The target is nitrogen regulatory protein P-II from Alphaproteobacteria.

Target sequence: MTDTGYRKIEILLDAPLVPRLVDIARQAGITGYTIFPTLGGAGQGGLWSEDLVAGADTKVLFWTVVSLDKAAALQDAVEPLLTAYGMVWVATAADVLRPGRF

Starting minibinder: SPGRRYYVKVVWIIIRPIPPDDKGRPRSRVKVFVNYVDLKTGRPDVFDKSIILRGSPNTVVKINVGEELSEEELEEFQEAAVELGKLIFAILNQ

Backbone model:
Amino acid sequence: MTDTGYRKIEILLDAPLVPRLVDIARQAGITGYTIFPTLGGAGQGGLWSEDLVAGADTKVLFWTVVSLDKAAALQDAVEPLLTAYGMVWVATAADVLRPGRF
Amino acid sequence: SPGRRYYVKVVWIIIRPIPPDDKGRPRSRVKVFVNYVDLKTGRPDVFDKSIILRGSPNTVVKINVGEELSEEELEEFQEAAVELGKLIFAILNQ
């Protein structure tokens, strides 16, 4: 992975886990993030959808762009949770137009 | 009150179809979450249990709790939440 100084981190997770993930992110020094609802999808854990009677928001996407050191701290803290809770982690190199804002 | 250690916020029971078994029989995963706060540290935590059962139920149940429990009471509550998840599955699985 080319080192650009920043990572875009996306974590797909069950909505009940968000308070735990936000607490972990805060401990890693991450103060800016966005939670996106999902309309639905499919994966190893089955299907979920917004138009089901049971509600559409059972999986959400945690989204942030952070420096390398914060990304590493978050990865270390989240890694044990990925298998236990079935979270999906994607990190990609990010070029940001205003680097002092992260 | 002596022994109160945890504040239980909410129980989630999430039941979703997953890919069929080896013989093409439908199955679903029952996920049970209990969200709580450790009152000693003020930090949130979650109990999670996942069970695969045969059938096609697809539902979400959210129960607001708002109770302070001891450590022993929390363990009993978590077990009860799992049994509730199984009961909901059985009711929906005609």

All structures and binding outcomes here are computational predictions, not laboratory measurements.

The first variant makes two swaps in the binder, I18E and F33K, and predicted affinity decreases sharply. Originally, the F33 ring on strand 2 lies against target D14, P16 and L17, while loop residue I18 just grazes target G45 and G46. The variant cannot be placed reliably on the target. Putting a charge against nonpolar proline and leucine is a plausible cause, though I18E may contribute.

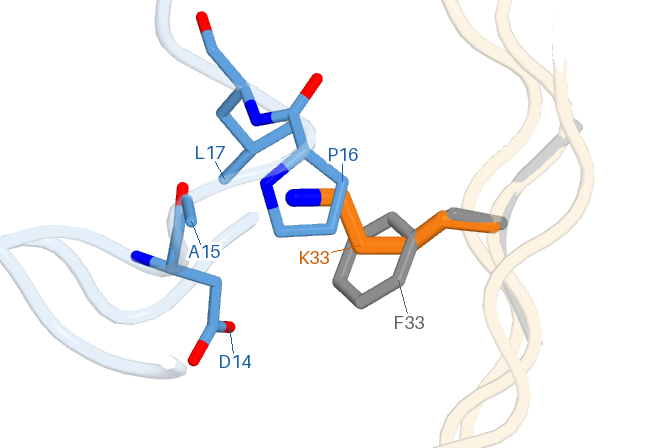
F33K near target D14, P16 and L17, overlaid on the earlier pose, with the old side chain gray, the new one orange and target residues blue. Here and below, any dashes link polar atoms that lie close in one sampled model; the discussion ignores those that don't recur across predictions.

With I14P, P19D and P44A, the starting design is predicted to bind far worse. Binder I14 normally touches target P16 and T58, binder P19 skims target G46, and binder P44 meets target P19 and D23. No dependable complex emerges. Proline lacks the backbone NH used in strand pairing, so I14P may disrupt strand 1.

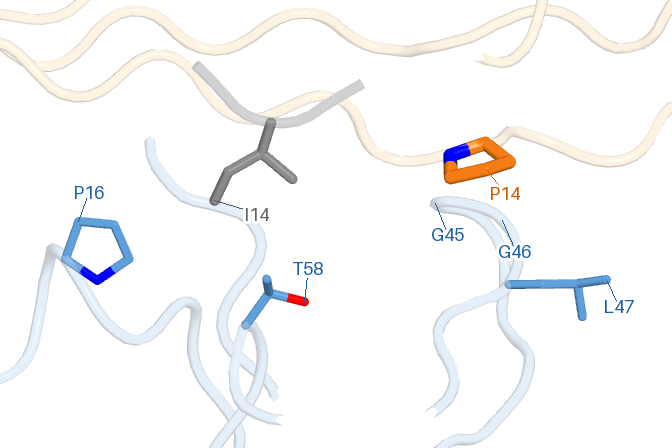
I14P overlaid on the earlier pose, near target P16, L47 and T58.

Combining W12M, I18S and N58W decreases predicted affinity. Binder M12 keeps the contact with target P16 and adds D57, S18 stays peripheral, and W58 lies against target L52 and V53, making more contact than the asparagine did. Meanwhile, binder R16 loses its hydrogen bond to target T58 and approaches the similarly positive K59. That shift, or the loss of the W12 ring, may outweigh the new packing.

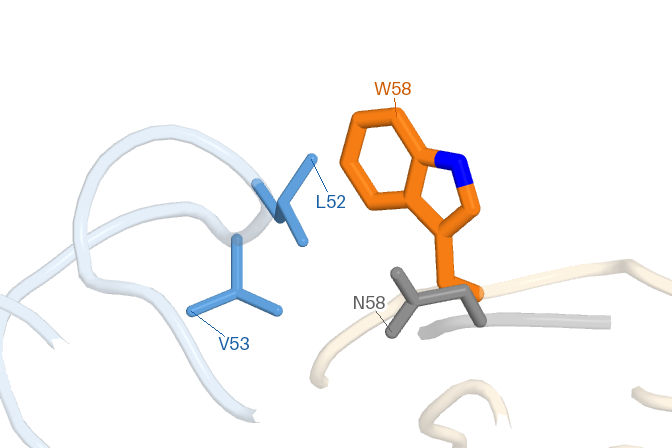
N58W with target L52 and V53.

The variant carrying I14M, R16K and K31T is predicted to bind worse than the start. M14 retains target P16 and T58 and reaches D14, but K16 lacks the arginine's hydrogen bonds to target T58 and the G55 backbone. Short, neutral T31 gives up the lysine's salt bridge to target D14, and binder V46 leaves target L17. These lost polar links could explain the drop.

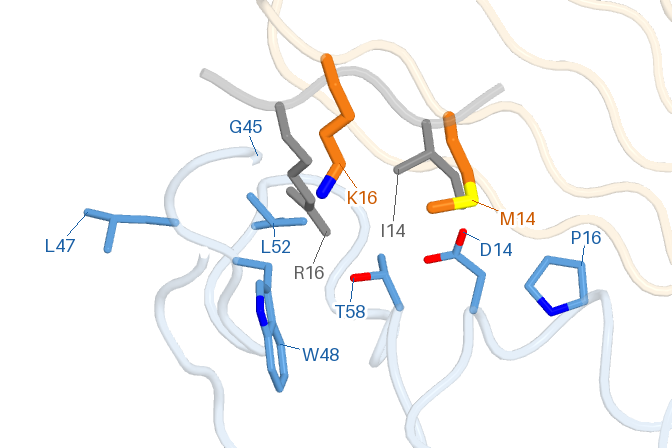
R16K and I14M with target residues including D14, P16, W48 and T58.

Swapping in V10D and P44A increases predicted affinity. Position 10 makes no lasting target contact as either residue. On strand 3, A44 gives up proline's contact with target P19 but forms a backbone hydrogen bond to target D23, against which binder R43 now also packs. Alanine has the backbone NH that proline lacks, so it probably suits this acidic partner, although V10D could help indirectly. Both swaps carry forward, making this variant the current lead.

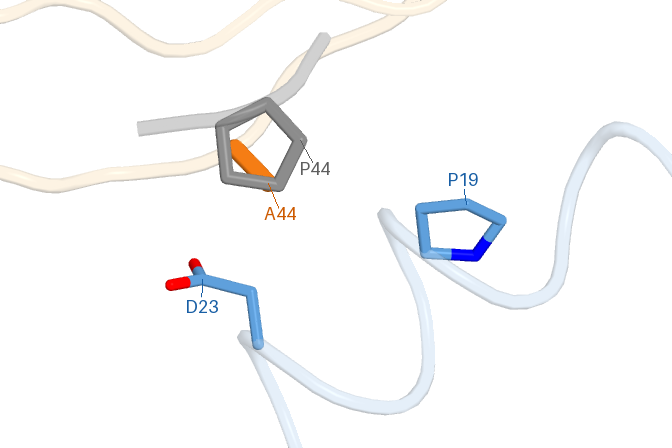
P44A with target P19 and D23.

Adding R43K and D45N to the current lead decreases predicted affinity steeply. In the lead, binder R43 forms a salt bridge with target D23 and rests against Q27, while binder D45 pairs with target R20. The variant has no trustworthy binding mode. The swaps look conservative, but asparagine drops a charge and lysine lacks arginine's broad, flat hydrogen-bonding group, so both pairings may suffer.

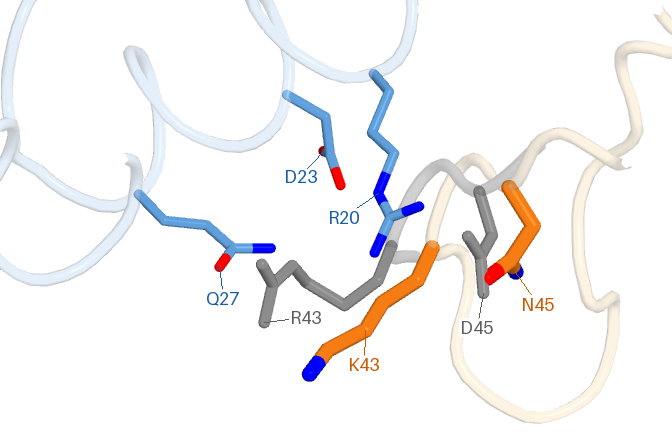
R43K and D45N with target R20, D23 and Q27.

With I14R, F33A and N35A, the binder is predicted to bind much worse. All three original residues engage target P16, I14 and F33 through packing and N35 through a hydrogen bond to its backbone. The variant's placement is uncertain, but adding a charge and trimming two side chains probably dismantles the cradle around this proline.

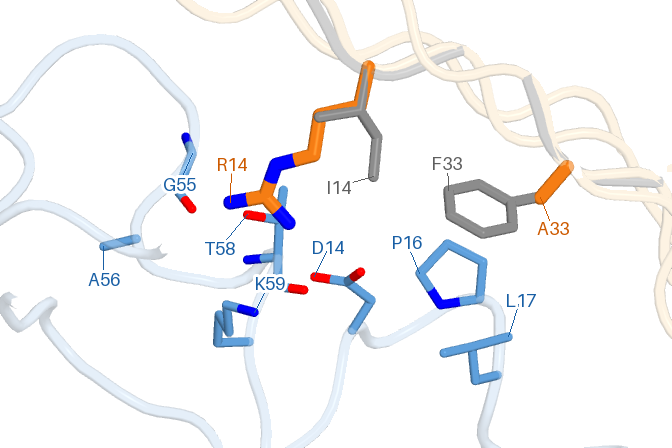
I14R and F33A overlaid on the earlier pose, near target D14, P16, L17 and T58.

Next come F33Y, R43L and D45N, and predicted affinity decreases greatly. Y33 preserves the ring's contacts with target P16 and L17 and adds a hydrogen bond to D14. However, L43 and N45 only brush the target helix, losing the salt bridges to D23 and R20. Those losses are the likelier explanation, though the tyrosine cannot be judged separately.

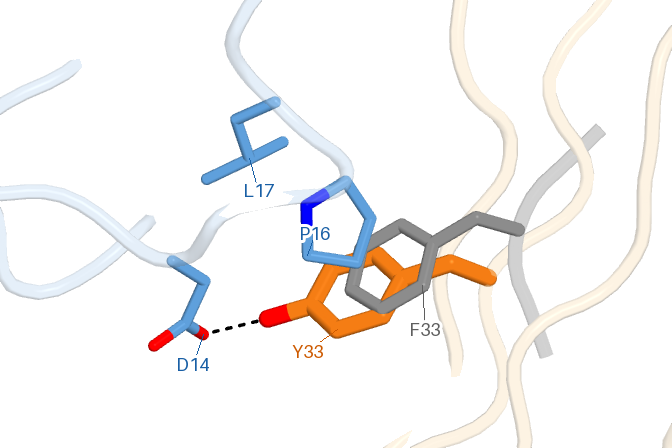
F33Y with target D14, P16 and L17.

The combination of K9E, R16K and F33D is predicted to bind far worse than the current lead, where binder K9 and R16 are marginal contacts and F33 covers target P16 and L17. No reliable arrangement is found. Aspartate would remove that nonpolar cover and put a negative charge near target D14, making F33D the main suspect.

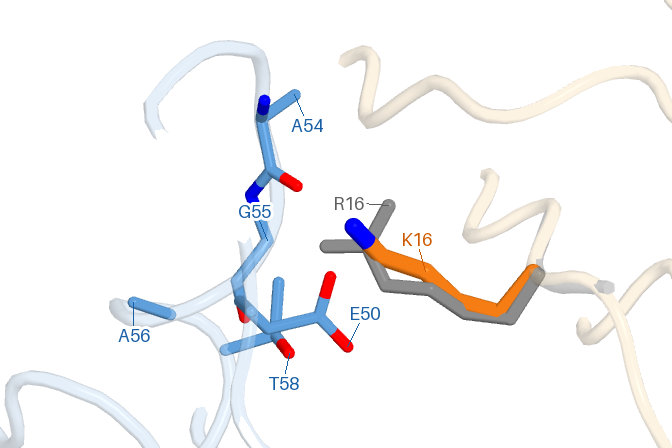
R16K overlaid on the earlier pose, near target E50, A56 and T58.

For R43T with T59M, predicted affinity decreases substantially. Binder T43 is short and uncharged, so it loses the salt bridge to target D23 and scarcely reaches Q27. Position 59 goes from no persistent contact to a faint one with target A54. Since little changes there, losing the arginine is the probable cause.

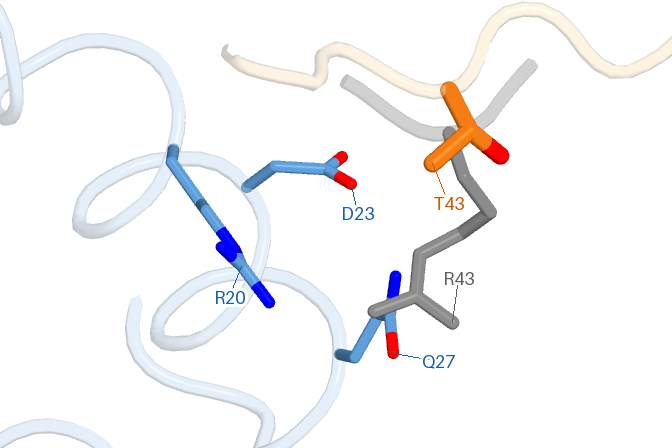
R43T with target R20, D23 and Q27.

R16Q, G42N and N58L together leave predicted affinity about unchanged. Binder positions 16 and 42 touch the target only lightly before and after, while L58 fits more closely against target A54. These positions seem fairly tolerant, and R16, whose starting hydrogen bonds are already absent in the current lead, appears replaceable. The swaps are not kept.

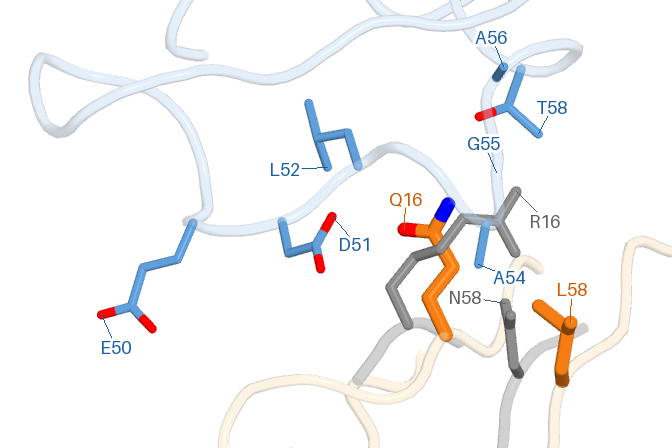
R16Q and N58L with target residues including L52, A54 and T58.

With F33I and V46I, the design is predicted to bind far worse. Binder I33 still touches target P16 but no longer L17, and I46 trades target L17 and R20 for Y85. The salt bridge between binder K31 and target D14 also disappears. Both swaps are hydrophobic, yet both abandon L17, which suggests that shape matters here as well as polarity.

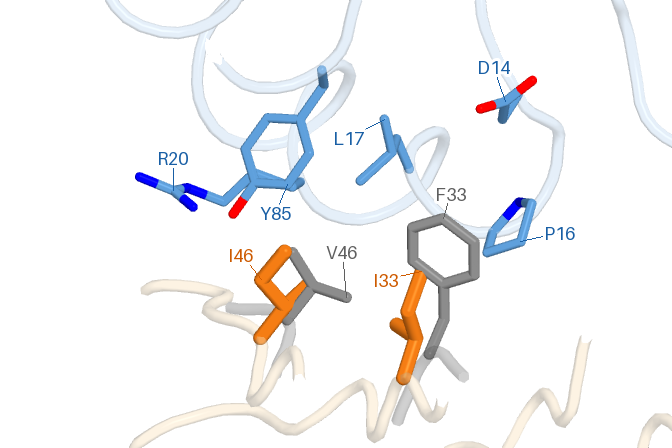
V46I and F33I with target D14, P16, L17, R20 and Y85.

Introducing K31Y, F33L and N35K decreases predicted affinity heavily. These swaps replace the salt bridge partner of target D14, the ring over P16 and L17, and the amide bonded to the P16 backbone. The resulting complex is too uncertain to interpret, and any of these changes to strand 2 could be responsible.

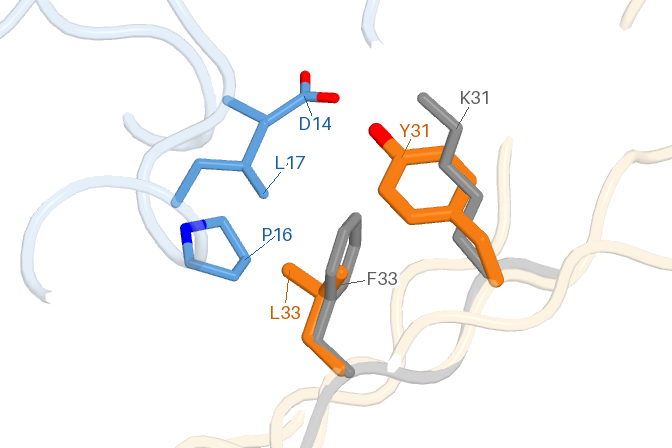
K31Y and F33L overlaid on the earlier pose, near target D14, P16 and L17.

The R16H and F33H variant is predicted to bind much worse. Binder H16 gains a hydrogen bond to target D57 where arginine made only glancing contacts, while H33 keeps target P16 but loses L17. Given the earlier tolerance at position 16, the smaller, more polar ring at 33 is the likelier problem.

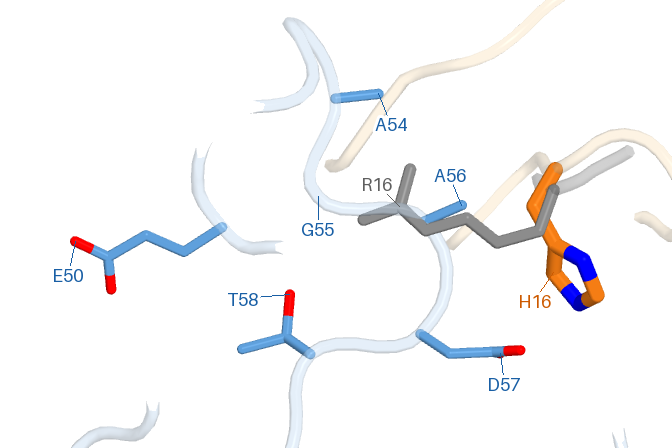
R16H with target residues including A56, D57 and T58.

With F33Y, R43T and Q78E, predicted affinity decreases by a wide margin. Y33 again keeps its packing and hydrogen-bonds to target D14, and binder position 78 stays off the interface. T43 loses the salt bridge to target D23, and neighboring A44 loses its backbone bond to that same residue. As with the earlier R43T variant, the results point to a weakened hold on D23.

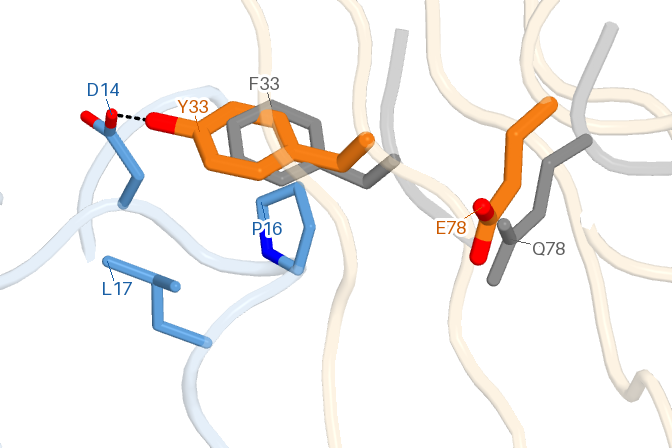
F33Y and Q78E, with target D14, P16 and L17 drawn.

The swaps D22E, D48L and G85A yield a variant that is predicted to bind better. Binder L48 gives up aspartate's hydrogen bond to target Y85 but stays against that residue, and A44 gains a backbone hydrogen bond to target R20. Leucine may suit the aromatic ring because it avoids the cost of stripping water from a charge. Binder positions 22 and 85 remain outside the interface, though alanine could stabilize the helix at 85. No single swap can be credited, and all three join the current lead.

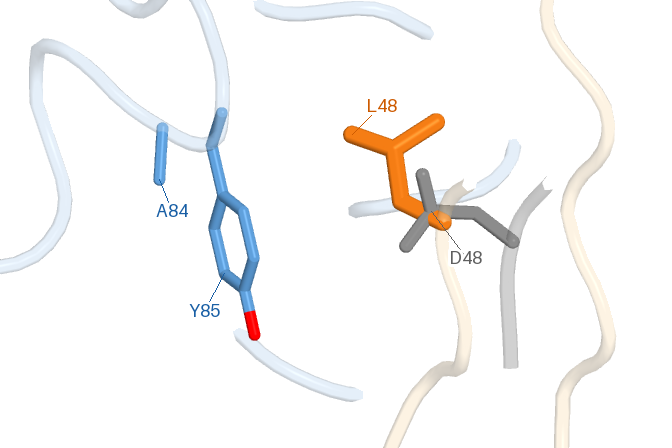
D48L with target A84 and Y85.

On this background, K31R, F33W and R43H decrease predicted affinity severely. R31 preserves the salt bridge to target D14, and W33 keeps phenylalanine's contacts while reaching target Y85. H43 hydrogen-bonds to target Q27 but loses the D23 salt bridge. Binder V46 also leaves target L17, and A44 loses its bond to target R20. The missing arginine, crowding by tryptophan, or both may be responsible.

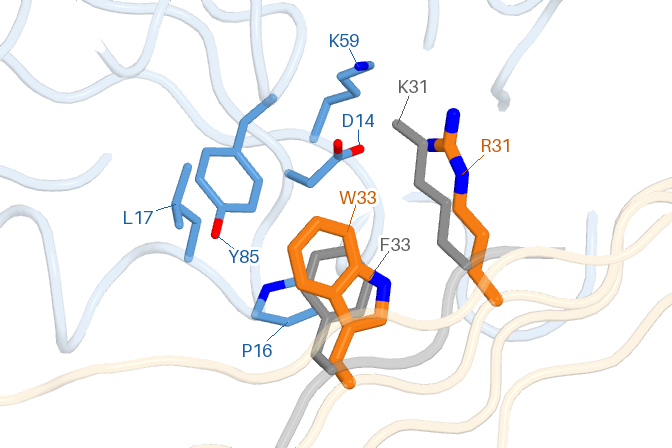
F33W and K31R with target D14, P16, L17, K59 and Y85.

With P17E and A44L, the binder is predicted to bind worse than the current lead. Binder position 17 remains at the fringe, near target L47. L44 adds packing against target P19 and R20 but loses the backbone hydrogen bond to D23, and binder D45 sits less closely against R20. The bulkier side chain may nudge strand 3 out of position, although P17E could also matter.

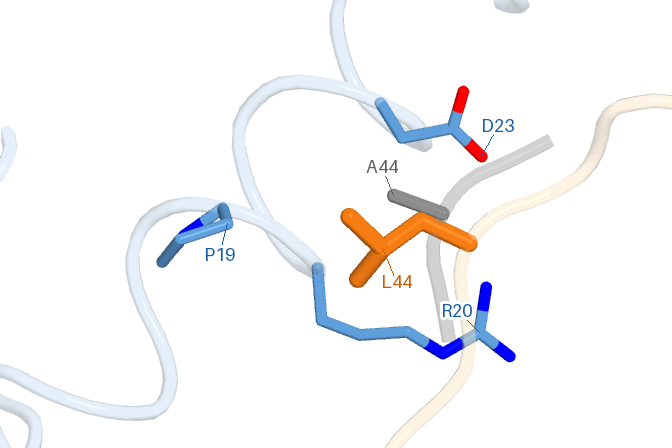
A44L with target P19, R20 and D23.

The best design overall carries V10D, D22E, P44A, D48L and G85A. It is predicted to bind far better than the start, with a confidently modelled interface.

Final sequence: SPGRRYYVKDVWIIIRPIPPDEKGRPRSRVKVFVNYVDLKTGRADVFLKSIILRGSPNTVVKINVGEELSEEELEEFQEAAVELAKLIFAILNQ

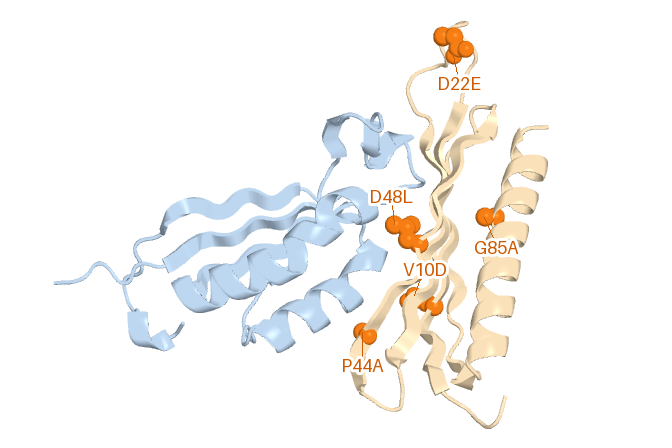
The final complex, with the target pale blue, the binder pale orange and side chains that differ from the start as orange spheres.

The predictions favor a binder that covers target P16 and L17 with well-fitted nonpolar side chains: W12, I14, F33 and V46, with N35 hydrogen-bonding to the P16 backbone. Around that patch they favor complementary charges, pairing binder K31 with target D14, R43 with target D23 and D45 with target R20. Position 44 appears to suit a small residue whose backbone can bond to the target helix, and position 48 a hydrophobic one against target Y85.

They disfavor replacing F33 or R43. Every variant that does so is predicted to bind far worse, even with similar residues, although each also carries other swaps. Proline or a charge at 14, neutralizing K31 or D45, and bulk at 44 also look risky. Extra contacts with the target loop around L52 to D57 bring no predicted gain in these variants, so preserving the nonpolar patch and its surrounding salt bridges comes first.